Reading a nanobody interface one mutation at a time

The target is a eukaryotic peptidyl-prolyl cis-trans isomerase: MSVTLHTTRGDIKLEIFCESVPKTAENFLALCASDYYNGSPFHRMIPGFMVQTGSPASDPKSKTSASIYDTPNQLFEDEIRPALRHNARGIVSMANKGAHSNGSQFFITFAPAPHLDGKNTVFGKVLEGTEVLDELEKLEVDKKSRPKERVEIKDVTMHANPLAE

The starting nanobody, numbered sequentially along its chain, is: QVQLVESGGGLVQAGGSLRLSCAASGSDGIILSMGWYRQAPGKQRELVAVIAIDGKTEYADSVEGRSTISSDNAKNTVYLQLSSLKPEDTAVYYCNARVLRYSNLLDEDDYWGQGTQVTVSS

This is the structural model for those sequences.
């Protein structure tokens, strides 16, 4: 399955690994379908590492990370797969605050990050929009690595066929 | 888990110069910025200078034109050169690092050194 993130800097098309990481994929796709990510900023950008997003627009501090699941704090377990690694630019992975603390926040790698393997759930990859990643990596940031200009996910298009046009 | 070690403080005559150093160790993450703060007796801790991961710098007005912050990324070390020192610059100088730990991508942490005394005599 694939989705397109329509950002203020252009479109990024993602493949979502529904069969390998079904709980993570269900959460992500349900959040997309419910418009949860609409207006979500790219609130941290670190050149040579990653760009992070997925806190709801309703939280101006970008601290919220909550899943669809009815669990304490709305966090859920990791789905670590040895074949799914942070081994390239454009890997999509869950942000967390330790083991089994997945919510809504995720990041896209700018470079291999093997130190995250076994710790963060990889659940997708960029199919199209590498030029948008290049634009995000050039953003001016403050001393907390927050982009000074607001750049956000405007909305999400979900594609039923992974090869869909 | 990040440790910051300051050095280079001491007693100096008014009009003199000092170079402060701060070395960071023990990081399991990315240092987003490093900087220097100072606290005189009975006053609040205030910014002196900061350098971000992209090399951009910010200086307090009180040291503008007489200070330079720089980094040696290979050593995880930041330097503050202070010149034209005044008795008003007398304070404990603290190194700060803002760190994004790989084990917690949802927040940043501030780490502080023990401080180094700078005393400027008239």
């Amino acid at each position: 399955m694939s989705v397109t993130l329509h950002t203020t800097r252009g479109d990024i098309k993602l493949e979502i690994f529904c069969e390998s990481v079904p709980k993570t994929a269900e959460n992500f796709l349900a959040l997309c379908a419910s418009d949860y990510y609409n207006g979500s900023p790219f609130h941290r950008m670190i050149p040579g590492f990653m760009v992070q997003t997925g806190s709801p627009a309703s939280d101006p501090k970008s601290k919220t990370s909550a899943s669809i699941y009815d669990t304490p704090n709305q966090l859920f377990e990791d789905e670590i797969r040895p074949a799914l690694r942070h081994n390239a630019r454009g890997i999509v992975s869950m942000a967390n605050k330790g083991a089994h603390s997945n919510g809504s926040q995720f990041f896209i790698t700018f470079a291999p990050a093997p130190h995250l393997d076994g710790k963060n759930t990889v659940f997708g990859k960029v199919l199209e929009g590498t030029e948008v990643l290049d634009e995000l990596e050039k953003l001016e940031v403050d001393k907390k690595s927050r982009p000074k200009e607001r750049v956000e996910i405007k909305d999400v298009t979900m594609h039923a066929n992974p090869l869909a046009e | 888990q990040v440790q910051l070690v300051e050095s280079g403080g001491g007693l100096v005559q008014a009009g003199g110069s000092l170079r402060l150093s701060c070395a960071a160790s023990g990081s399991d993450g990315i240092i987003l910025s490093m900087g220097w703060y100072r606290q005189a007796p009975g006053k609040q801790r205030e910014l002196v200078a900061v350098i971000a991961i992209d090399g951009k710098t910010e200086y307090a007005d009180s040291v503008e034109g007489r200070s330079t912050i720089s980094s040696d990324n290979a050593k995880n070390t930041v330097y503050l050169q202070l010149s034209s020192l005044k008795p008003e610059d007398t304070a404990v100088y603290y190194c700060n690092a803002r760190v994004l730990r790989y084990s917690n991508l949802l927040d940043e942490d501030d780490y502080w050194g023990q401080g180094t005394q700078v005393t400027v005599s008239s």

Every structure and effect described here is predicted, and none comes from measurement.

Are Arg98Phe and Leu106Lys, both in the binder's CDR3 loop, tolerated without loss of affinity? No, predicted affinity falls sharply, and no reliable bound arrangement emerges. Arg98 ordinarily rests against the target's Lys144, while Leu106 nestles among its Ser65, Ala95, Asn96, Lys97 and Gln105. Putting a positive charge beside that Lys97 could be costly, but the two mutations cannot be judged separately.

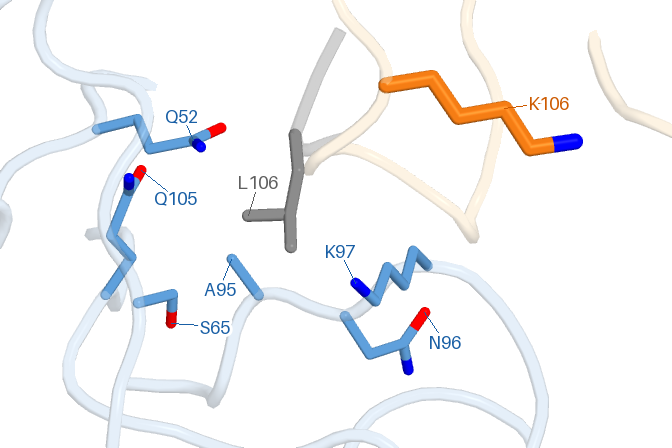
Leu106Lys near the target's Ala95, Asn96 and Lys97, with the old side chain gray, the new one orange and target residues blue. Each close-up shows one of several predicted models, with close polar atoms joined by dashes; the text counts only contacts that most of the models share.

How is binding affected by Lys56Gly in CDR2? Positively, according to the prediction. Lys56 forms a salt bridge with the target's Glu140, and glycine makes no lasting contact. However, the binder's nearby Asp54 now rests on the target's Val141 and hydrogen bonds to its backbone. Glycine may let the loop settle into a fit worth more than the salt bridge. This variant becomes the working design.

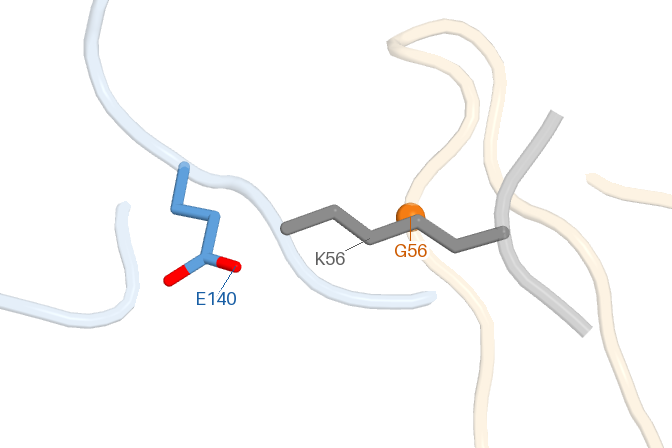
Lys56Gly with the target's Glu140.

If we swap in Asp107Gln in CDR3, does the binder hold on any differently? Yes, its modelled hold is much weaker. Asp107 pairs with the target's Lys63, whereas the neutral glutamine only grazes the target's Arg44. The binder's Leu32 also loses contact with the target's Lys144, suggesting that the disturbance spreads beyond one charge pair.

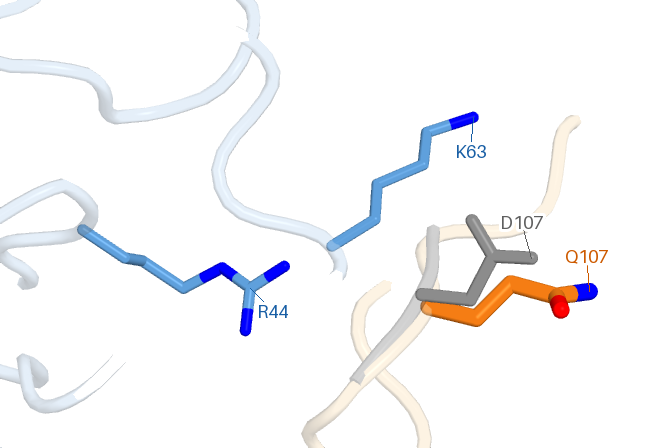
Asp107Gln with the target's Arg44 and Lys63.

How would binding shift if the binder took on Leu106Val? It would probably stay about the same. The smaller valine keeps leucine's neighbours, adds the target's Ala95 and makes a backbone hydrogen bond to its Arg44. Meanwhile, the binder's Leu105 leaves Ala95 and its Asp107 loses the salt bridge, so gains and losses may cancel. The working design keeps leucine.

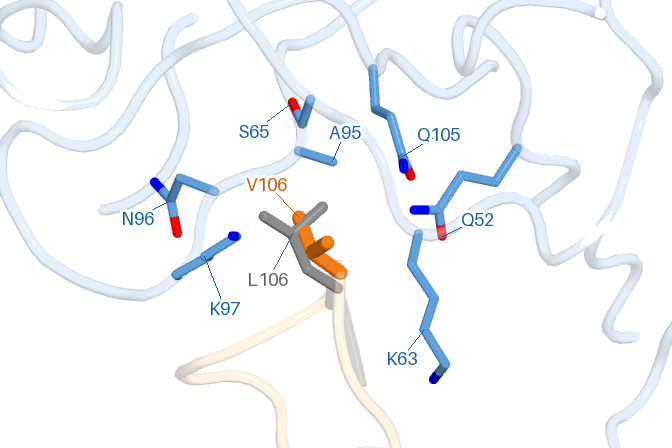
Leu106Val among the target's Ser65, Ala95, Asn96, Lys97 and Gln105.

Is Leu106Phe tolerated without loss of affinity? No, the computed loss is large. Phenylalanine touches the same target residues as leucine, plus Ala95, so the contacts do not explain the result. Since valine is accepted, a rigid aromatic ring may simply be too bulky here.

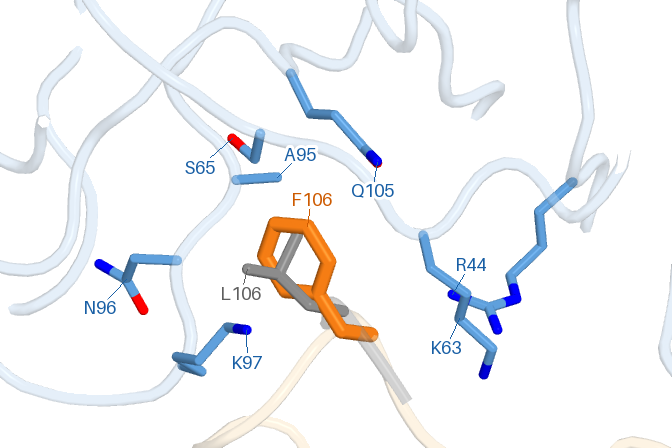
Leu106Phe among the target's Ser65, Ala95, Asn96, Lys97 and Gln105.

What does Tyr102Asn in CDR3 do to binding? It is predicted to weaken it greatly. The tyrosine ring lies against the target's Phe49, His115 and Leu116, a largely hydrophobic patch suited to a broad aromatic surface. Small, polar asparagine reaches only His115, and the binder's Leu32 also slips away from the target's Lys144 and Ser145. Leaving the patch uncovered probably accounts for much of the loss.

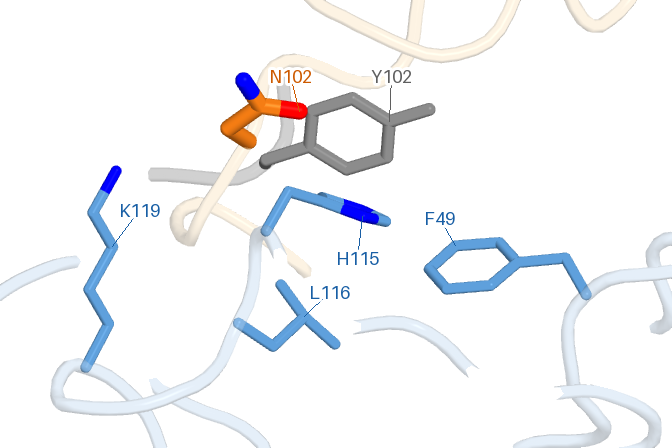
Tyr102Asn with the target's Phe49, His115 and Leu116.

Does swapping in Arg98Lys change the binder's hold? Yes, it is expected to hold on better. Arg98 puts its positive charge close to the target's Lys143 and Lys144. Lysine is positive too, but it lies against both without that close approach of like charges, which plausibly eases repulsion. Lys98 joins Gly56 in the working design.

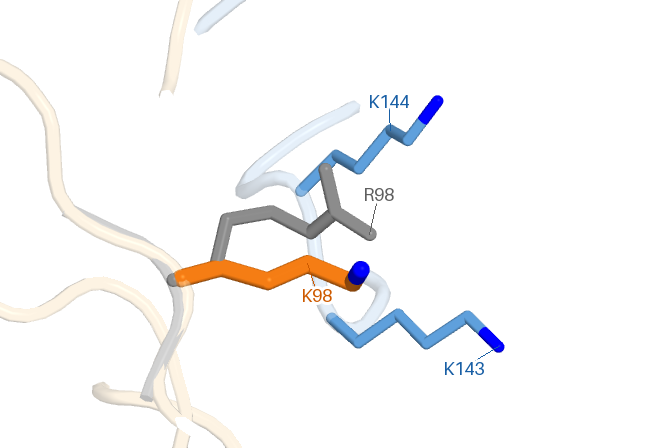
Arg98Lys beside the target's Lys143 and Lys144.

How would binding shift with Asn104Asp and Glu108Asp together in CDR3? It would likely weaken severely, and the complex can no longer be modelled with confidence. In the working design, Asn104 leans on the target's Lys97, while Glu108 forms salt bridges with its Arg44 and Lys63 and touches its Lys144. A shorter aspartate might struggle to span those partners, though this round cannot assign blame.

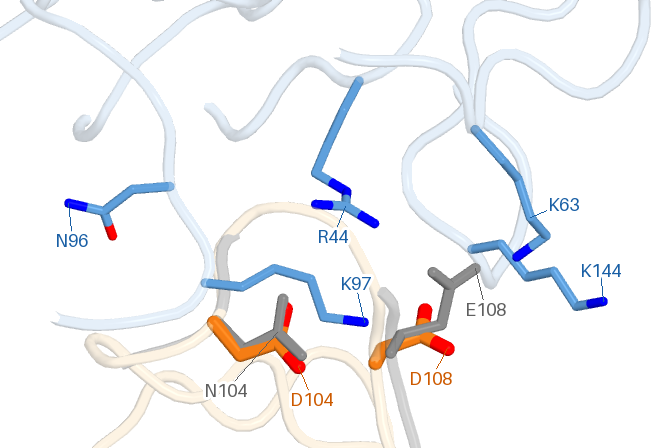
Asn104Asp and Glu108Asp with the target's Arg44, Lys63, Lys97 and Lys144.

Is Asn104Asp tolerated on its own? No, predicted affinity again drops steeply, with no dependable binding geometry. An acid beside the target's Lys97 looks attractive on paper, and asparagine's contact there does not explain the result. This mutation is enough to derail the current working design, so the cost of Glu108Asp remains unknown.

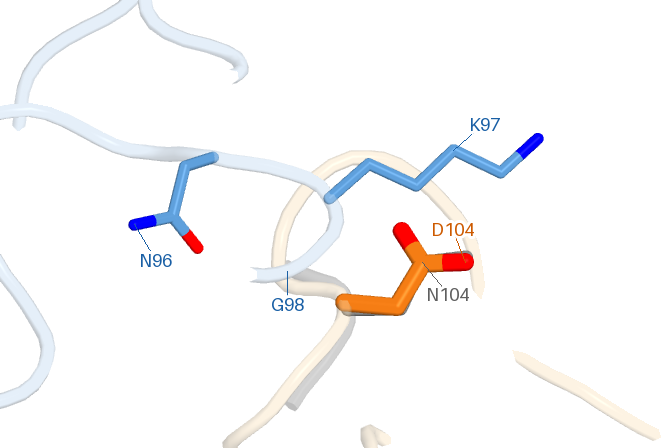
Asn104Asp near the target's Asn96, Lys97 and Gly98.

How is binding affected by Leu105Tyr in CDR3? Very negatively in the prediction, which finds no convincing placement for the binder. Leu105 tucks its side chain against the target's Ala95 and Phe107, while its backbone hydrogen bonds to the target's Arg44, Gln52 and Asn96. With the backbone pinned like this, there may be no way to make room for tyrosine.

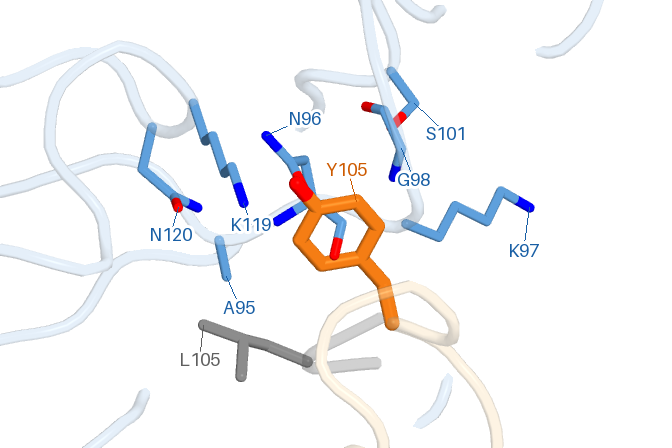
Leu105Tyr, laid onto the earlier design's pose, near the target's Ala95, Asn96 and Asn120.

If we swap in Arg101Phe in CDR3, is the hold any different? Not really; the predicted hold is much as before. Neither side chain makes a sustained contact with the target, which probably explains why such different chemistry is accepted. The binder's Ile30 picks up the target's Phe49, and its Leu106 picks up Ala95, without clear benefit. Arg101 stays.

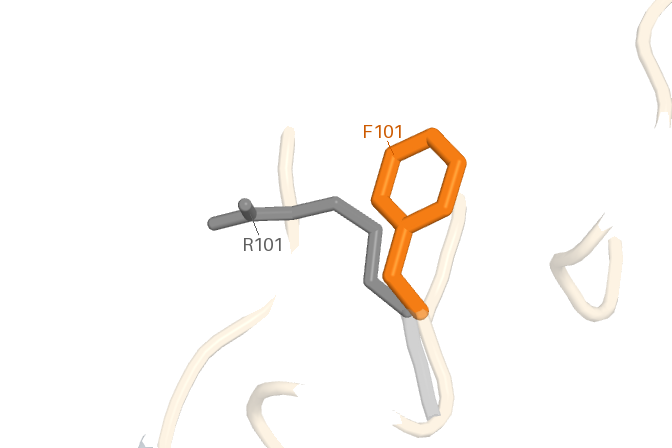
Arg101Phe, with no target residue close enough to be drawn.

How would binding shift if the binder took on Leu32Asn in CDR1? It would likely become far weaker, and the model offers no trustworthy complex. Leu32 sits against the target's Ile46, Lys144 and Ser145. Asparagine is similar in size but polar, and is probably a poor partner for an isoleucine and the hydrocarbon stem of a lysine.

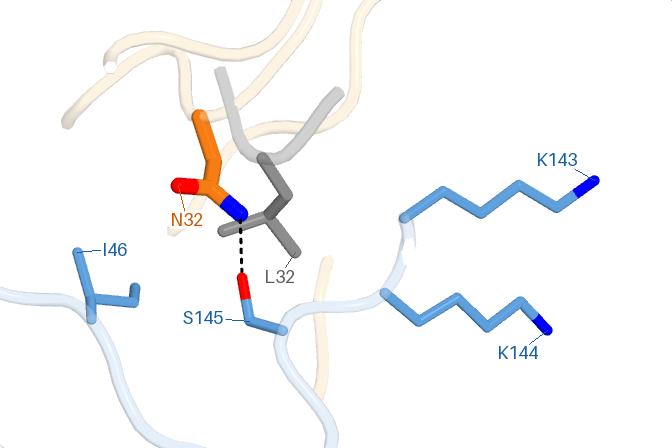
Leu32Asn with the target's Ile46, Lys144 and Ser145.

Is Leu105Gln tolerated without loss of affinity? Yes, predicted affinity is essentially unchanged. Glutamine preserves the backbone hydrogen bonds and the contact with the target's Ala95, and adds hydrogen bonds to its Asn120 and the backbone of its Asn96. These may make up for lost packing, since position 105 no longer touches the target's Phe107 and the binder's Tyr102 leaves Phe49. Set beside the tyrosine result, this suggests that size matters more here than polarity. The working design retains Leu105.

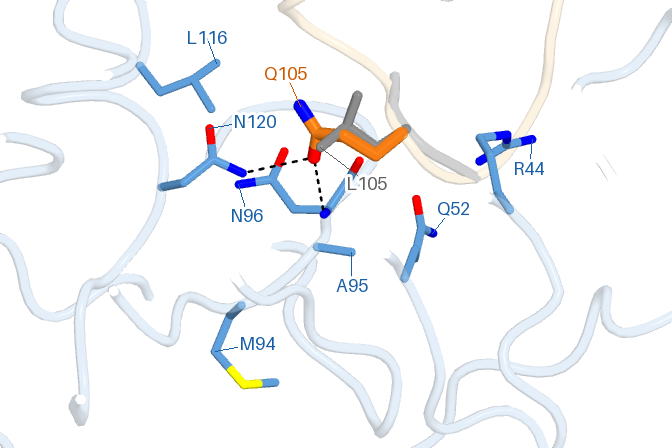
Leu105Gln with the target's Arg44, Gln52, Asn96 and Asn120.

What happens to binding with Leu32Arg? It suffers badly in the prediction, leaving the binder's position uncertain. Arginine would bring a long, positive side chain to where leucine meets the target's Ile46 and Lys144, and might be repelled by the lysine. Since neutral asparagine also fares poorly, the simpler inference is that this spot needs hydrophobic packing.

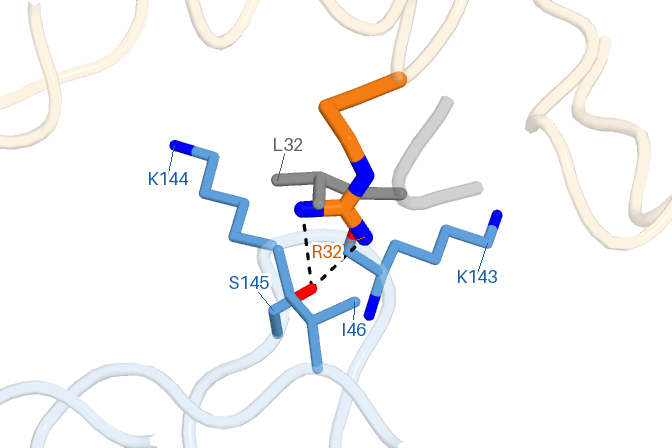
Leu32Arg with the target's Ile46, Lys143, Lys144 and Ser145.

If we swap in Lys98Ile and Asn104Asp together, does the binder hold on any differently? Yes, its computed hold improves. Isoleucine keeps the contacts with the target's Lys143 and Lys144 while shedding the positive charge, which should suit their hydrocarbon stems. Asp104 rests on the target's Lys97, just as asparagine does.

Asn104Asp is strongly unfavorable alongside Lys98, so its effect evidently depends on context. Lys98Ile is not tried alone, and the gain belongs to the pair. Both mutations enter the working design.

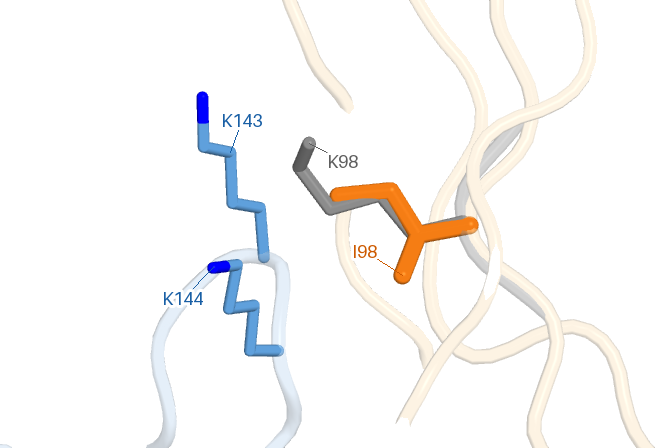
Lys98Ile beside the target's Lys143 and Lys144.

How would binding shift with Ser33Glu in CDR1 and Asp54Glu in CDR2? It would likely weaken a great deal, with no credible docked structure. Ser33 hydrogen bonds to the backbone of the target's Lys143, and Asp54 to that of its Val141. Such bonds demand precise reach, so longer side chains may overshoot, although either mutation could be responsible.

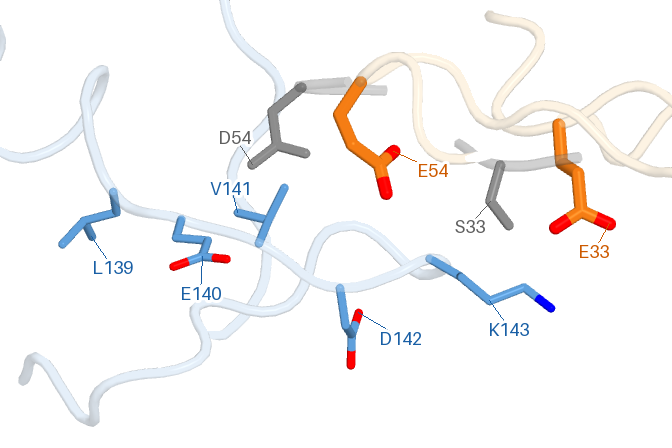
Ser33Glu and Asp54Glu along the target's Leu139 to Lys143 stretch.

The best design overall carries Lys56Gly, Arg98Ile and Asn104Asp relative to the start. It has a confidently modelled interface and is predicted to bind far better than the starting nanobody.

Its sequence is: QVQLVESGGGLVQAGGSLRLSCAASGSDGIILSMGWYRQAPGKQRELVAVIAIDGGTEYADSVEGRSTISSDNAKNTVYLQLSSLKPEDTAVYYCNAIVLRYSDLLDEDDYWGQGTQVTVSS

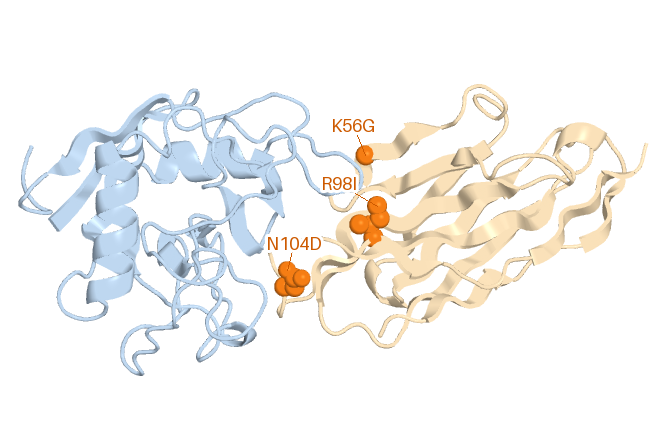
The whole final complex, with the target pale blue, the binder pale orange and side chains that differ from the start as orange spheres.

So what does this target want from a binder? The predictions favor a CDR3 with an aromatic ring at 102 covering the target's Phe49, His115 and Leu116, and a backbone at 105 that hydrogen bonds to its Arg44, Gln52 and Asn96. Side chains should stay moderate in size at 105 (leucine or glutamine) and 106 (leucine or valine). Acids at 107 and 108 complement the target's Lys63 and Arg44.

Along the target's Val141 to Ser145 loop, the predictions favor hydrophobic leucine at binder position 32, short hydrogen-bonding side chains at 33 and 54, and glycine at 56. Facing the target's Lys143 and Lys144, binder position 98 does better with lysine than arginine, and better again with isoleucine paired with Asp104. Position 101 appears to have room for variation.

The changes to avoid, on these predictions, are aromatic rings at 105 or 106, polar or charged replacements at 32, losing the ring at 102 or the acid at 107, lengthening 33 and 54 together, and introducing Asp104 while 98 is still lysine.